The antibody Fv covers a mixed surface on a bacterial EfeO-type cupredoxin-like domain-containing protein. One loop displays methionines and glycines, another carries a cysteine and a lysine, the strands offer acidic and basic side chains, and a short helix presents a proline beside a glutamate.

The target sequence is: MNPRTIAHPAMALLLLTMAACEKSASSSDPGQTTASATENAQVVDITAGADGFRPNLVQATKGQDLTLRFKRNTDGTCAKDVDFPELGIKKDLPLNEAVAIRIPTSEARTIKFQCGMGMYESKVVIQ

The starting Fv is: VH: DVQLKQSGPGLVQPSQSLSITCTVSGFSLTSNVVHWVRQSPGKGLEWLGVILPLDNTKYNAAFISRLTISKDNSKSQVFFKMNSLQANDTGIYYCGRTDYQGYIEYWGQGTSVTVSS VL: DIQMTQTTSSLSASLGDRVTISCRASQDIYNSVNWYQQKPDGTVKLLIYYSKNLFSGVPSRFSGSGSGTDYSLTISNLEQEDIATYFCQQAYDQQLTFGGGTKLEIK

Folding the sequences together gives this model.
Amino acid sequence: MNPRTIAHPAMALLLLTMAACEKSASSSDPGQTTASATENAQVVDITAGADGFRPNLVQATKGQDLTLRFKRNTDGTCAKDVDFPELGIKKDLPLNEAVAIRIPTSEARTIKFQCGMGMYESKVVIQ
Amino acid sequence: DVQLKQSGPGLVQPSQSLSITCTVSGFSLTSNVVHWVRQSPGKGLEWLGVILPLDNTKYNAAFISRLTISKDNSKSQVFFKMNSLQANDTGIYYCGRTDYQGYIEYWGQGTSVTVSS
Amino acid sequence: DIQMTQTTSSLSASLGDRVTISCRASQDIYNSVNWYQQKPDGTVKLLIYYSKNLFSGVPSRFSGSGSGTDYSLTISNLEQEDIATYFCQQAYDQQLTFGGGTKLEIK
């Protein structure tokens, strides 16, 4: 019978999108800063590619939770796994699949990571 | 079964080049890594370099100026070429396969090389 | 470069003995050490990877141990076929390095 429903619900949704524009856009940090005033936990995305791990240096804060999220984007790399020899952690990195690894940050130190062949030496610096 | 078979000359004149072919079977060079290692009387075992599936290479810094590793995937062959050999390059040269690990799982039979004076 | 030192270059033992071969790294390598056997004919085989893991097909009389800078390979119940030279190798750094080897002979 009569479908006379609210012809204006879509207009209300448009108003909500205008309010979203007032927030800083879904900001990332082109300056690569490791800390922001709003974070108690840090997630760093790392690409495993033909030139190794990118980024290959991660700055972290002592006591702040840190997760490294690895994603291999090619078969042309030895980084088909990631190895943290000092932590005893070794994980496979399946192609195009994100693998999250939590890094202990209770002590100021440098933590090495590399592919299983000892190549692409990279670091987490906790201070 | 994984095999690495090596061929190449056993006697080399000083200042000449050494060429060794490592022919592999039981695995593909498009998904496996090949290392080269030599054994000399004065220095024992020395890692020389490595070739990865997409032909990218890494070399021991002491050899990088005179060493080239290459391969032909369709022939299952890895080629080792080292220039400007001297008497202290005398030794046994090995190729070895790994599945992306820090250890060499399978070794070739070795190529005995003598650099005559 | 990380230096790997096997201070014992030659070792004699009797059949049935328990033999320990030592290897020391110039820095902490966090169990990133492998062990190889080289037979007198030059044949090389992997025995132990990452300090303690027995490679497929290696007899269980071989074992590895250690931590930090100090590592060892142990052969229990020494057999005639164990006449060989044994090498450690570090995998902590991409520039792979080997110990000088320990030649094992039967008395």
């Amino acid at each position: 019978m009569n479908p006379r429903t609210i012809a204006h619900p879509a207009m209300a949704l448009l108003l909500l999108t205008m309010a979203a524009c007032e927030k800083s856009a879904s900001s990332s940090d082109p300056g690569q800063t490791t800390a922001s005033a709003t974070e108690n936990a840090q997630v760093v995305d790392i690409t495993a590619g033909a030139d190794g791990f990118r980024p290959n240096l991660v700055q972290a804060t002592k006591g702040q939770d840190l997760t490294l999220r690895f994603k291999r984007n090619t078969d042309g790399t030895c980084a088909k796994d990631v190895d943290f020899p000092e932590l005893g952690i070794k994980k496979d990195l399946p192609l195009n699949e994100a693998v999250a690894i939590r890094i202990p940050t209770s002590e100021a130190r440098t933590i090495k990571f590399q592919c299983g062949m000892g190549m692409y030496e990279s670091k987490v610096v906790i201070q | 079964d994984v095999q690495l078979k090596q061929s190449g000359p056993g006697l080399v004149q000083p200042s000449q080049s050494l060429s060794i072919t490592c022919t592999v079977s039981g695995f593909s060079l498009t998904s496996n890594v090949v290392h080269w290692v030599r054994q000399s009387p004065g220095k024992g075992l020395e890692w020389l370099g490595v070739i990865l599936p997409l032909d990218n290479t890494k070399y021991n810094a002491a050899f990088i100026s005179r060493l080239t590793i290459s391969k032909d995937n369709s022939k299952s062959q890895v080629f080792f070429k080292m220039n400007s050999l001297q008497a202290n390059d005398t030794g046994i040269y090995y190729c070895g396969r790994t599945d992306y690990q820090g250890y060499i799982e399978y070794w070739g039979q070795g190529t005995s090389v003598t650099v005559s004076s | 470069d990380i230096q790997m030192t096997q201070t014992t270059s030659s070792l004699s033992a009797s059949l049935g003995d328990r033999v320990t071969i030592s290897c020391r790294a110039s820095q902490d390598i966090y169990n990133s050490v492998n062990w190889y056997q080289q037979k007198p004919d030059g044949t090389v085989k992997l025995l132990i990877y990452y300090s303690k893991n027995l490679f497929s097909g290696v007899p269980s009389r071989f074992s590895g141990s250690g931590s930090g800078t100090d590592y060892s390979l142990t052969i229990s119940n020494l057999e005639q076929e164990d006449i060989a030279t044994y090498f450690c190798q570090q995998a902590y750094d991409q520039q792979l390095t080997f110990g000088g080897g320990t030649k094992l002979e039967i008395k």

Every structure and every effect on binding described here comes from computation, not experiment. Antibody residues are marked HC or LC for heavy or light chain and are numbered sequentially along each, while unmarked residues belong to the target. Each mutant is made from, and compared with, the best design so far, called the template.

Changing HC Tyr100 to His, in CDR-H3, renders the antibody stickier toward the target in the prediction. The tyrosine rests against Cys78 and Lys80, and the histidine keeps both contacts and adds Asp81. Nearby, the HC Ser31 backbone gains a hydrogen bond to Lys80, and HC Pro53 meets Gly76. A smaller, polar ring plausibly fits this charged patch better. This mutant becomes the template.

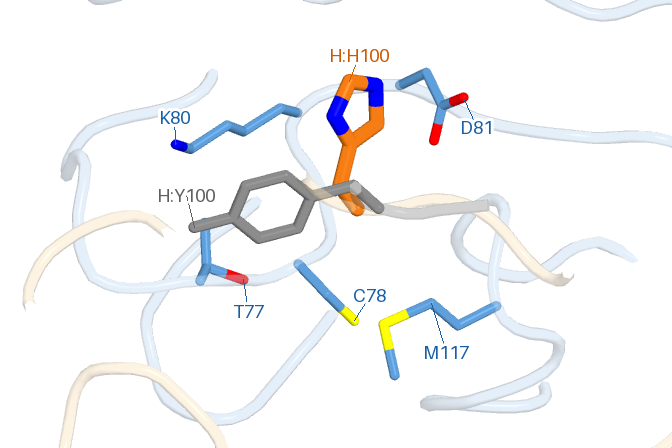
HC Tyr100 to His, with the old side chain gray, the new one orange, and target residues including Cys78, Lys80 and Asp81 blue. The close-ups each come from a single predicted structure, whose polar contacts are dashed; the text goes by what most predictions agree on, which may be fewer bonds.

With HC Thr30 to Gly and LC Tyr92 to Trp assessed together, the antibody is predicted to underperform the template by far. HC Thr30 only grazes Asp75. LC Tyr92, in CDR-L3, lies against Pro85 and Lys112, hydrogen-bonds to Glu86, and uses its backbone to bond with Lys112 and Gln114. The mutant cannot be placed reliably on the target. Tryptophan is bulkier and lacks the hydroxyl, while glycine may loosen CDR-H1, so either could be responsible. Neither is kept.

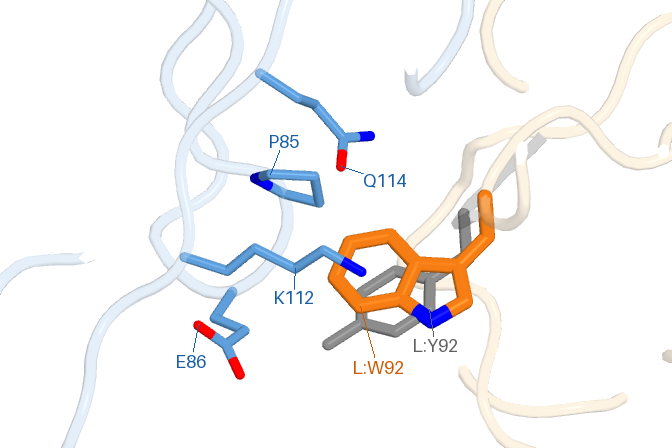
LC Tyr92 to Trp, with Pro85, Glu86, Lys112 and Gln114.

The LC Gln94 to Ser mutant is predicted to be affinity-enhancing. Glutamine at this CDR-L3 position touches Met119, whereas serine touches Gly118 as well. Because glycine leaves the target's backbone exposed, a short side chain may let the two loops nestle closer. The serine is carried forward.

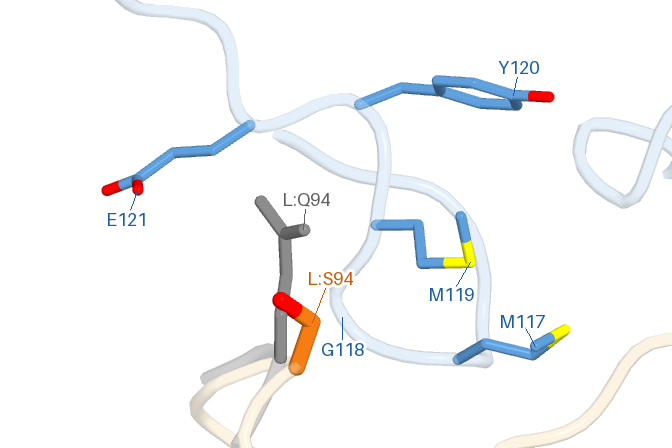
LC Gln94 to Ser, with the target stretch from Met117 to Glu121.

For HC Val50 to Phe, in CDR-H2, the computed verdict is a neutral change. Valine contacts Met117, and the larger ring extends to Met119 too, but HC Leu52 loses its hold on Cys78 and Met119. One hydrophobic contact seems to come at the expense of others, and the template keeps valine.

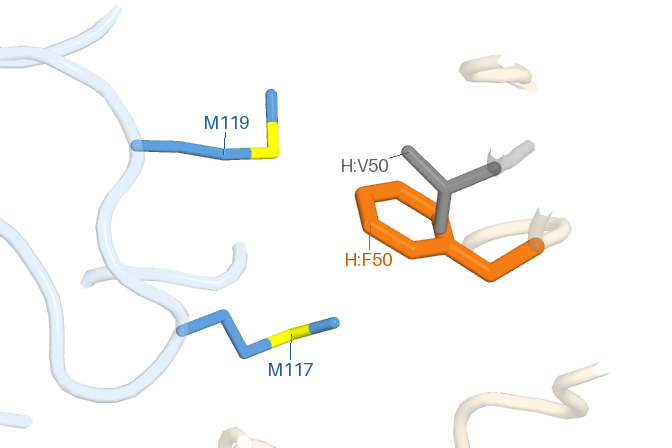
HC Val50 to Phe, with Met117 and Met119.

Taken alone, HC Pro53 to Glu is predicted to bind less tightly than the template. This CDR-H2 proline sits against Gly76, and the glutamate instead forms a salt bridge with Lys80. That lysine loses its salt bridge to HC Asp99 and its hydrogen bond to the HC Ser31 backbone, while HC Leu52 leaves Met119. The new charge appears to compete for a lysine that already has partners. Proline stays.

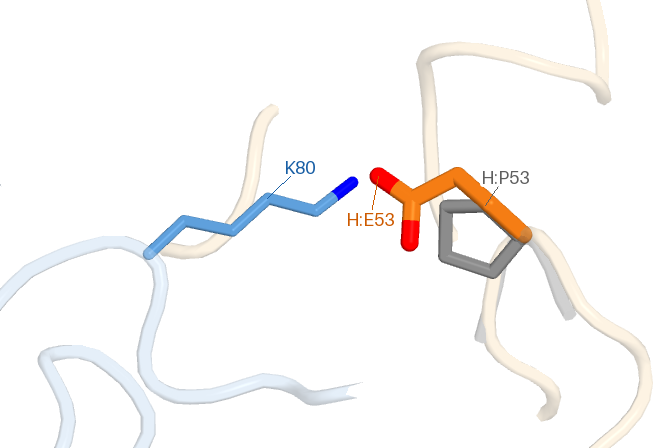
HC Pro53 to Glu, with Lys80, the old antibody laid onto the new pose.

If HC His100 is changed to Thr and HC Gly102 to Leu, binding is expected to be far poorer. In the template, the histidine contacts Cys78, Lys80 and Asp81, and the glycine makes a backbone-to-backbone hydrogen bond with Gly116. No trustworthy arrangement emerges for the mutant. Leucine may obstruct the close backbone approach, and threonine may be too short to replace the ring, but the two effects cannot be separated. Both changes are dropped.

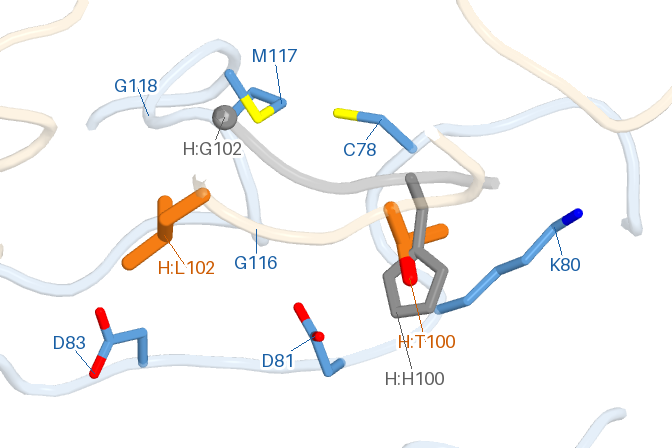
HC His100 to Thr and HC Gly102 to Leu, with target residues including Cys78, Lys80, Asp81 and Gly116.

Changing HC Gln101 to Arg along with LC Tyr92 to Gln renders the modelled antibody less sticky. In CDR-H3, hydrogen bonds to Asp81 and Lys90 give way to salt bridges with Asp81 and Asp92. LC Gln92 retains the Pro85 contact and the backbone bond to Gln114, but lets go of Glu86 and Lys112. Elsewhere, HC Leu52 trades Cys78 for Met117, HC Asp99 loses Lys80, and LC Ser94 loses Gly118. The new salt bridges apparently do not repay these losses, though neither change can be blamed alone. The template stands.

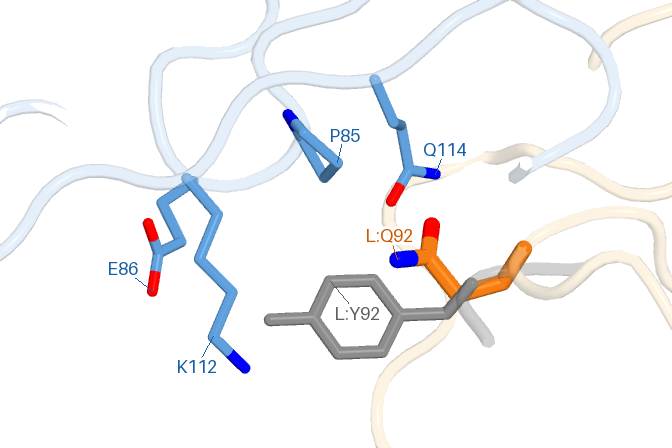
LC Tyr92 to Gln, with Pro85, Glu86, Lys112 and Gln114.

Assessed with LC Ser32 changed to Arg, the antibody outperforms the template in predicted binding. This CDR-L1 serine has no lasting contact with the target, whereas arginine forms a salt bridge with Asp83 and leans on Pro85. HC Val50 slips off Met117. The long, positive side chain probably helps by reaching an acid that serine cannot. Arginine joins the template.

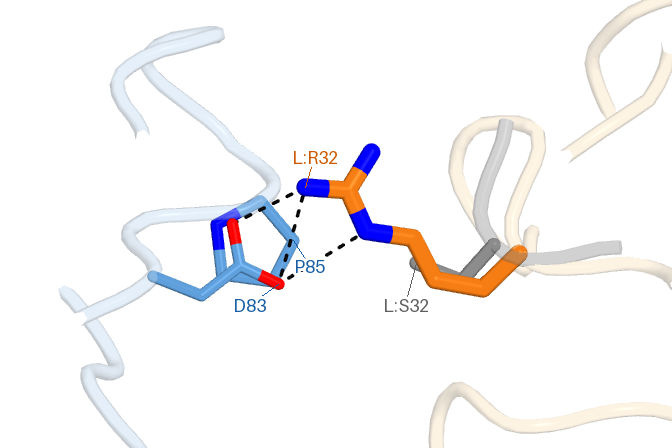
LC Ser32 to Arg, with Asp83 and Pro85.

The HC Tyr59 to Glu mutant is computed to be affinity-preserving. Neither side chain at this CDR-H2 position engages the target steadily, which may be why swapping a ring for a charge matters so little. Tyrosine is retained.

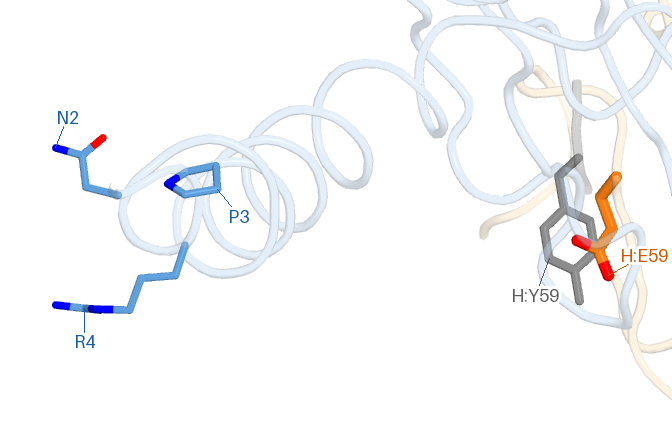
HC Tyr59 to Glu, with Asn2, Pro3 and Arg4.

For HC Thr57 to Trp, also in CDR-H2, the prediction amounts to a neutral change. Threonine makes no persistent contact, and the much larger tryptophan finds none either. Extra hydrophobic surface seems to offer nothing without a partner, and the change is not adopted.

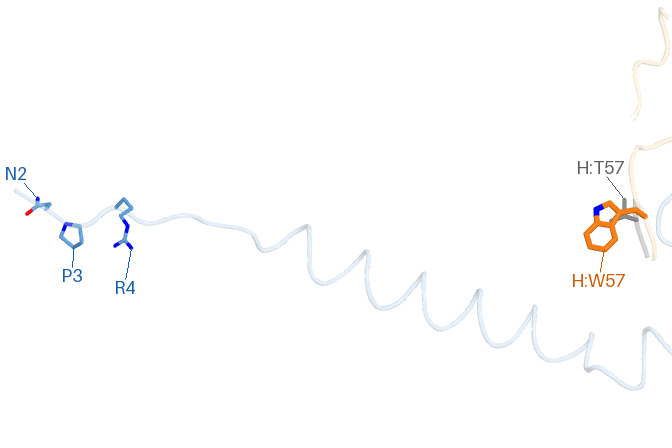
HC Thr57 to Trp, with Asn2, Pro3 and Arg4.

On its own, LC Tyr30 to Arg is expected to bind less tightly than the template. This CDR-L1 tyrosine lies against Pro85 and Glu86 in the helix. Arginine touches both and adds a hydrogen bond to the Glu86 backbone, so the contacts alone do not explain the decline. A flat aromatic ring may cover proline better than a flexible, charged chain does. Tyrosine stays.

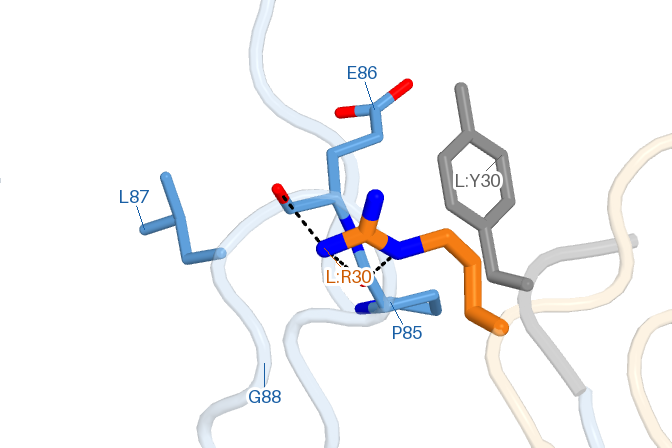
LC Tyr30 to Arg, with Pro85, Glu86, Leu87 and Gly88.

If LC Tyr30 is changed to Asn, predicted binding is much poorer. Asparagine hydrogen-bonds to the Pro85 backbone but gives up the packing against Pro85 and Glu86. The antibody shifts on the target, parting LC Arg32 from Pro85 and LC Ser94 from Met119, and LC Tyr92 no longer rests on Lys112. This suggests that the ring helps seat the light chain, and the template keeps it.

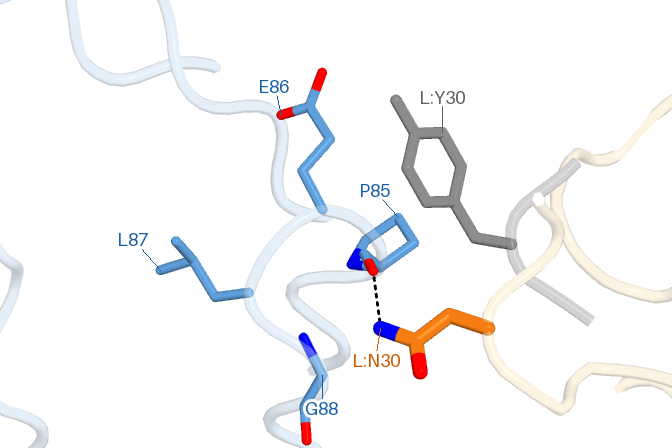
LC Tyr30 to Asn, with Pro85, Glu86, Leu87 and Gly88.

Changing HC Thr30 to Ser together with HC Asn32 to Tyr makes the antibody stickier in the prediction. The threonine just brushes Asp75 and Gly76, the asparagine has no stable contact, and neither new CDR-H1 residue settles on the target. HC Ser31 loses its bond to Lys80, HC Pro53 leaves Gly76, and HC Leu54 leaves Ala50. These contacts do not account for the gain, and neither change can be credited separately. Both enter the template.

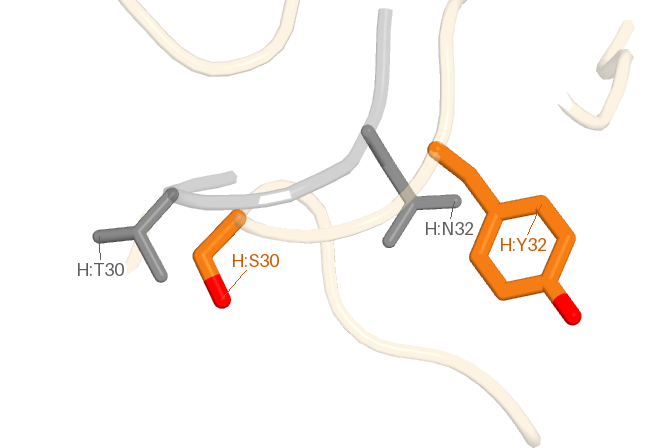
HC Thr30 to Ser and HC Asn32 to Tyr, with no target residue near enough to draw.

Assessed on this updated template, LC Tyr30 to Asn is predicted to underperform it by a wide margin. Packing against Pro85 and Glu86 again gives way to a hydrogen bond with the Pro85 backbone, and LC Tyr92 again comes off Lys112. HC His100 gains a hydrogen bond to the Thr77 backbone, seemingly too little to compensate. The same result in two backgrounds strengthens the case for the tyrosine, which remains.

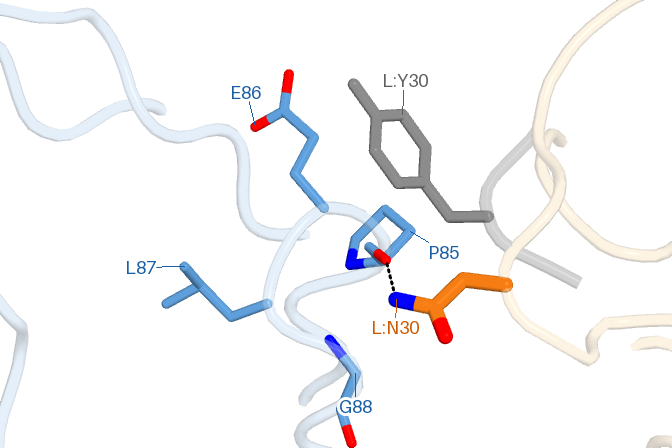
LC Tyr30 to Asn, with the target stretch from Pro85 to Gly88.

The HC Ile104 to Met mutant is computed to be affinity-lowering. Neither residue holds a contact with the target, so the interface gives no direct explanation. The branched isoleucine might support the shape of CDR-H3, and it is kept.

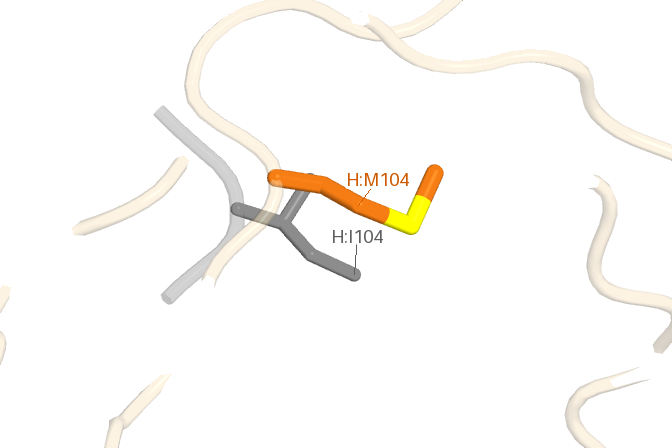
HC Ile104 to Met, with no target residue near enough to draw.

The best design overall combines HC Thr30 to Ser, HC Asn32 to Tyr, HC Tyr100 to His, LC Ser32 to Arg and LC Gln94 to Ser. It is predicted to bind far better than the starting Fv, with moderate confidence in the modelled interface.

Its sequence is: VH: DVQLKQSGPGLVQPSQSLSITCTVSGFSLSSYVVHWVRQSPGKGLEWLGVILPLDNTKYNAAFISRLTISKDNSKSQVFFKMNSLQANDTGIYYCGRTDHQGYIEYWGQGTSVTVSS VL: DIQMTQTTSSLSASLGDRVTISCRASQDIYNRVNWYQQKPDGTVKLLIYYSKNLFSGVPSRFSGSGSGTDYSLTISNLEQEDIATYFCQQAYDSQLTFGGGTKLEIK

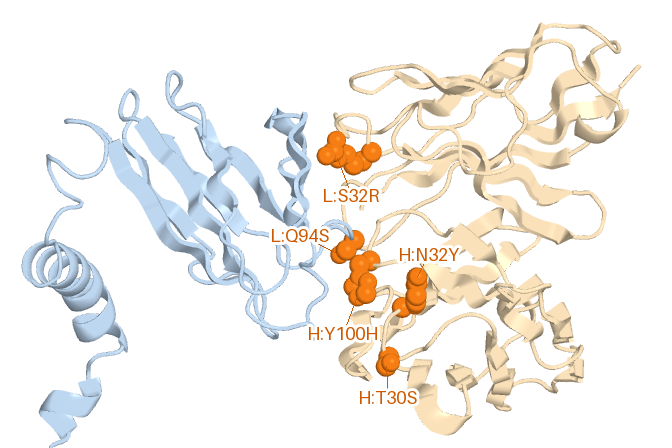
The whole final complex, with the target pale blue, the antibody pale orange, and side chains that differ from the start as orange spheres.

At the target's helix, the predictions favor tyrosine at LC 30 against Pro85 and Glu86, with arginine at LC 32 reaching Asp83. Tyrosine at LC 92 also looks worth keeping, although it is only ever replaced alongside another change. At the Cys78 and Lys80 loop, they favor the compact polar ring of HC His100, with HC Gln101 bonding to Asp81 and Lys90 nearby. The methionine loop is held by HC Val33 and HC Val50 on Met117, HC Lys58 and a small LC Ser94 on Met119, and hydrogen bonds from HC Gly102 and LC Tyr50 to the Gly116 backbone. HC Ser30 and HC Tyr32 are favored as a pair, and isoleucine over methionine at HC 104, despite making no steady contact.

The predictions argue against trading the LC Tyr30 ring for a hydrogen bond, adding an acid at HC 53 that competes for Lys80, or shrinking HC His100 while enlarging HC Gly102. Extra bulk at HC 50 or HC 57 brings no expected gain. On this surface, a new contact has to be weighed against the ones it displaces.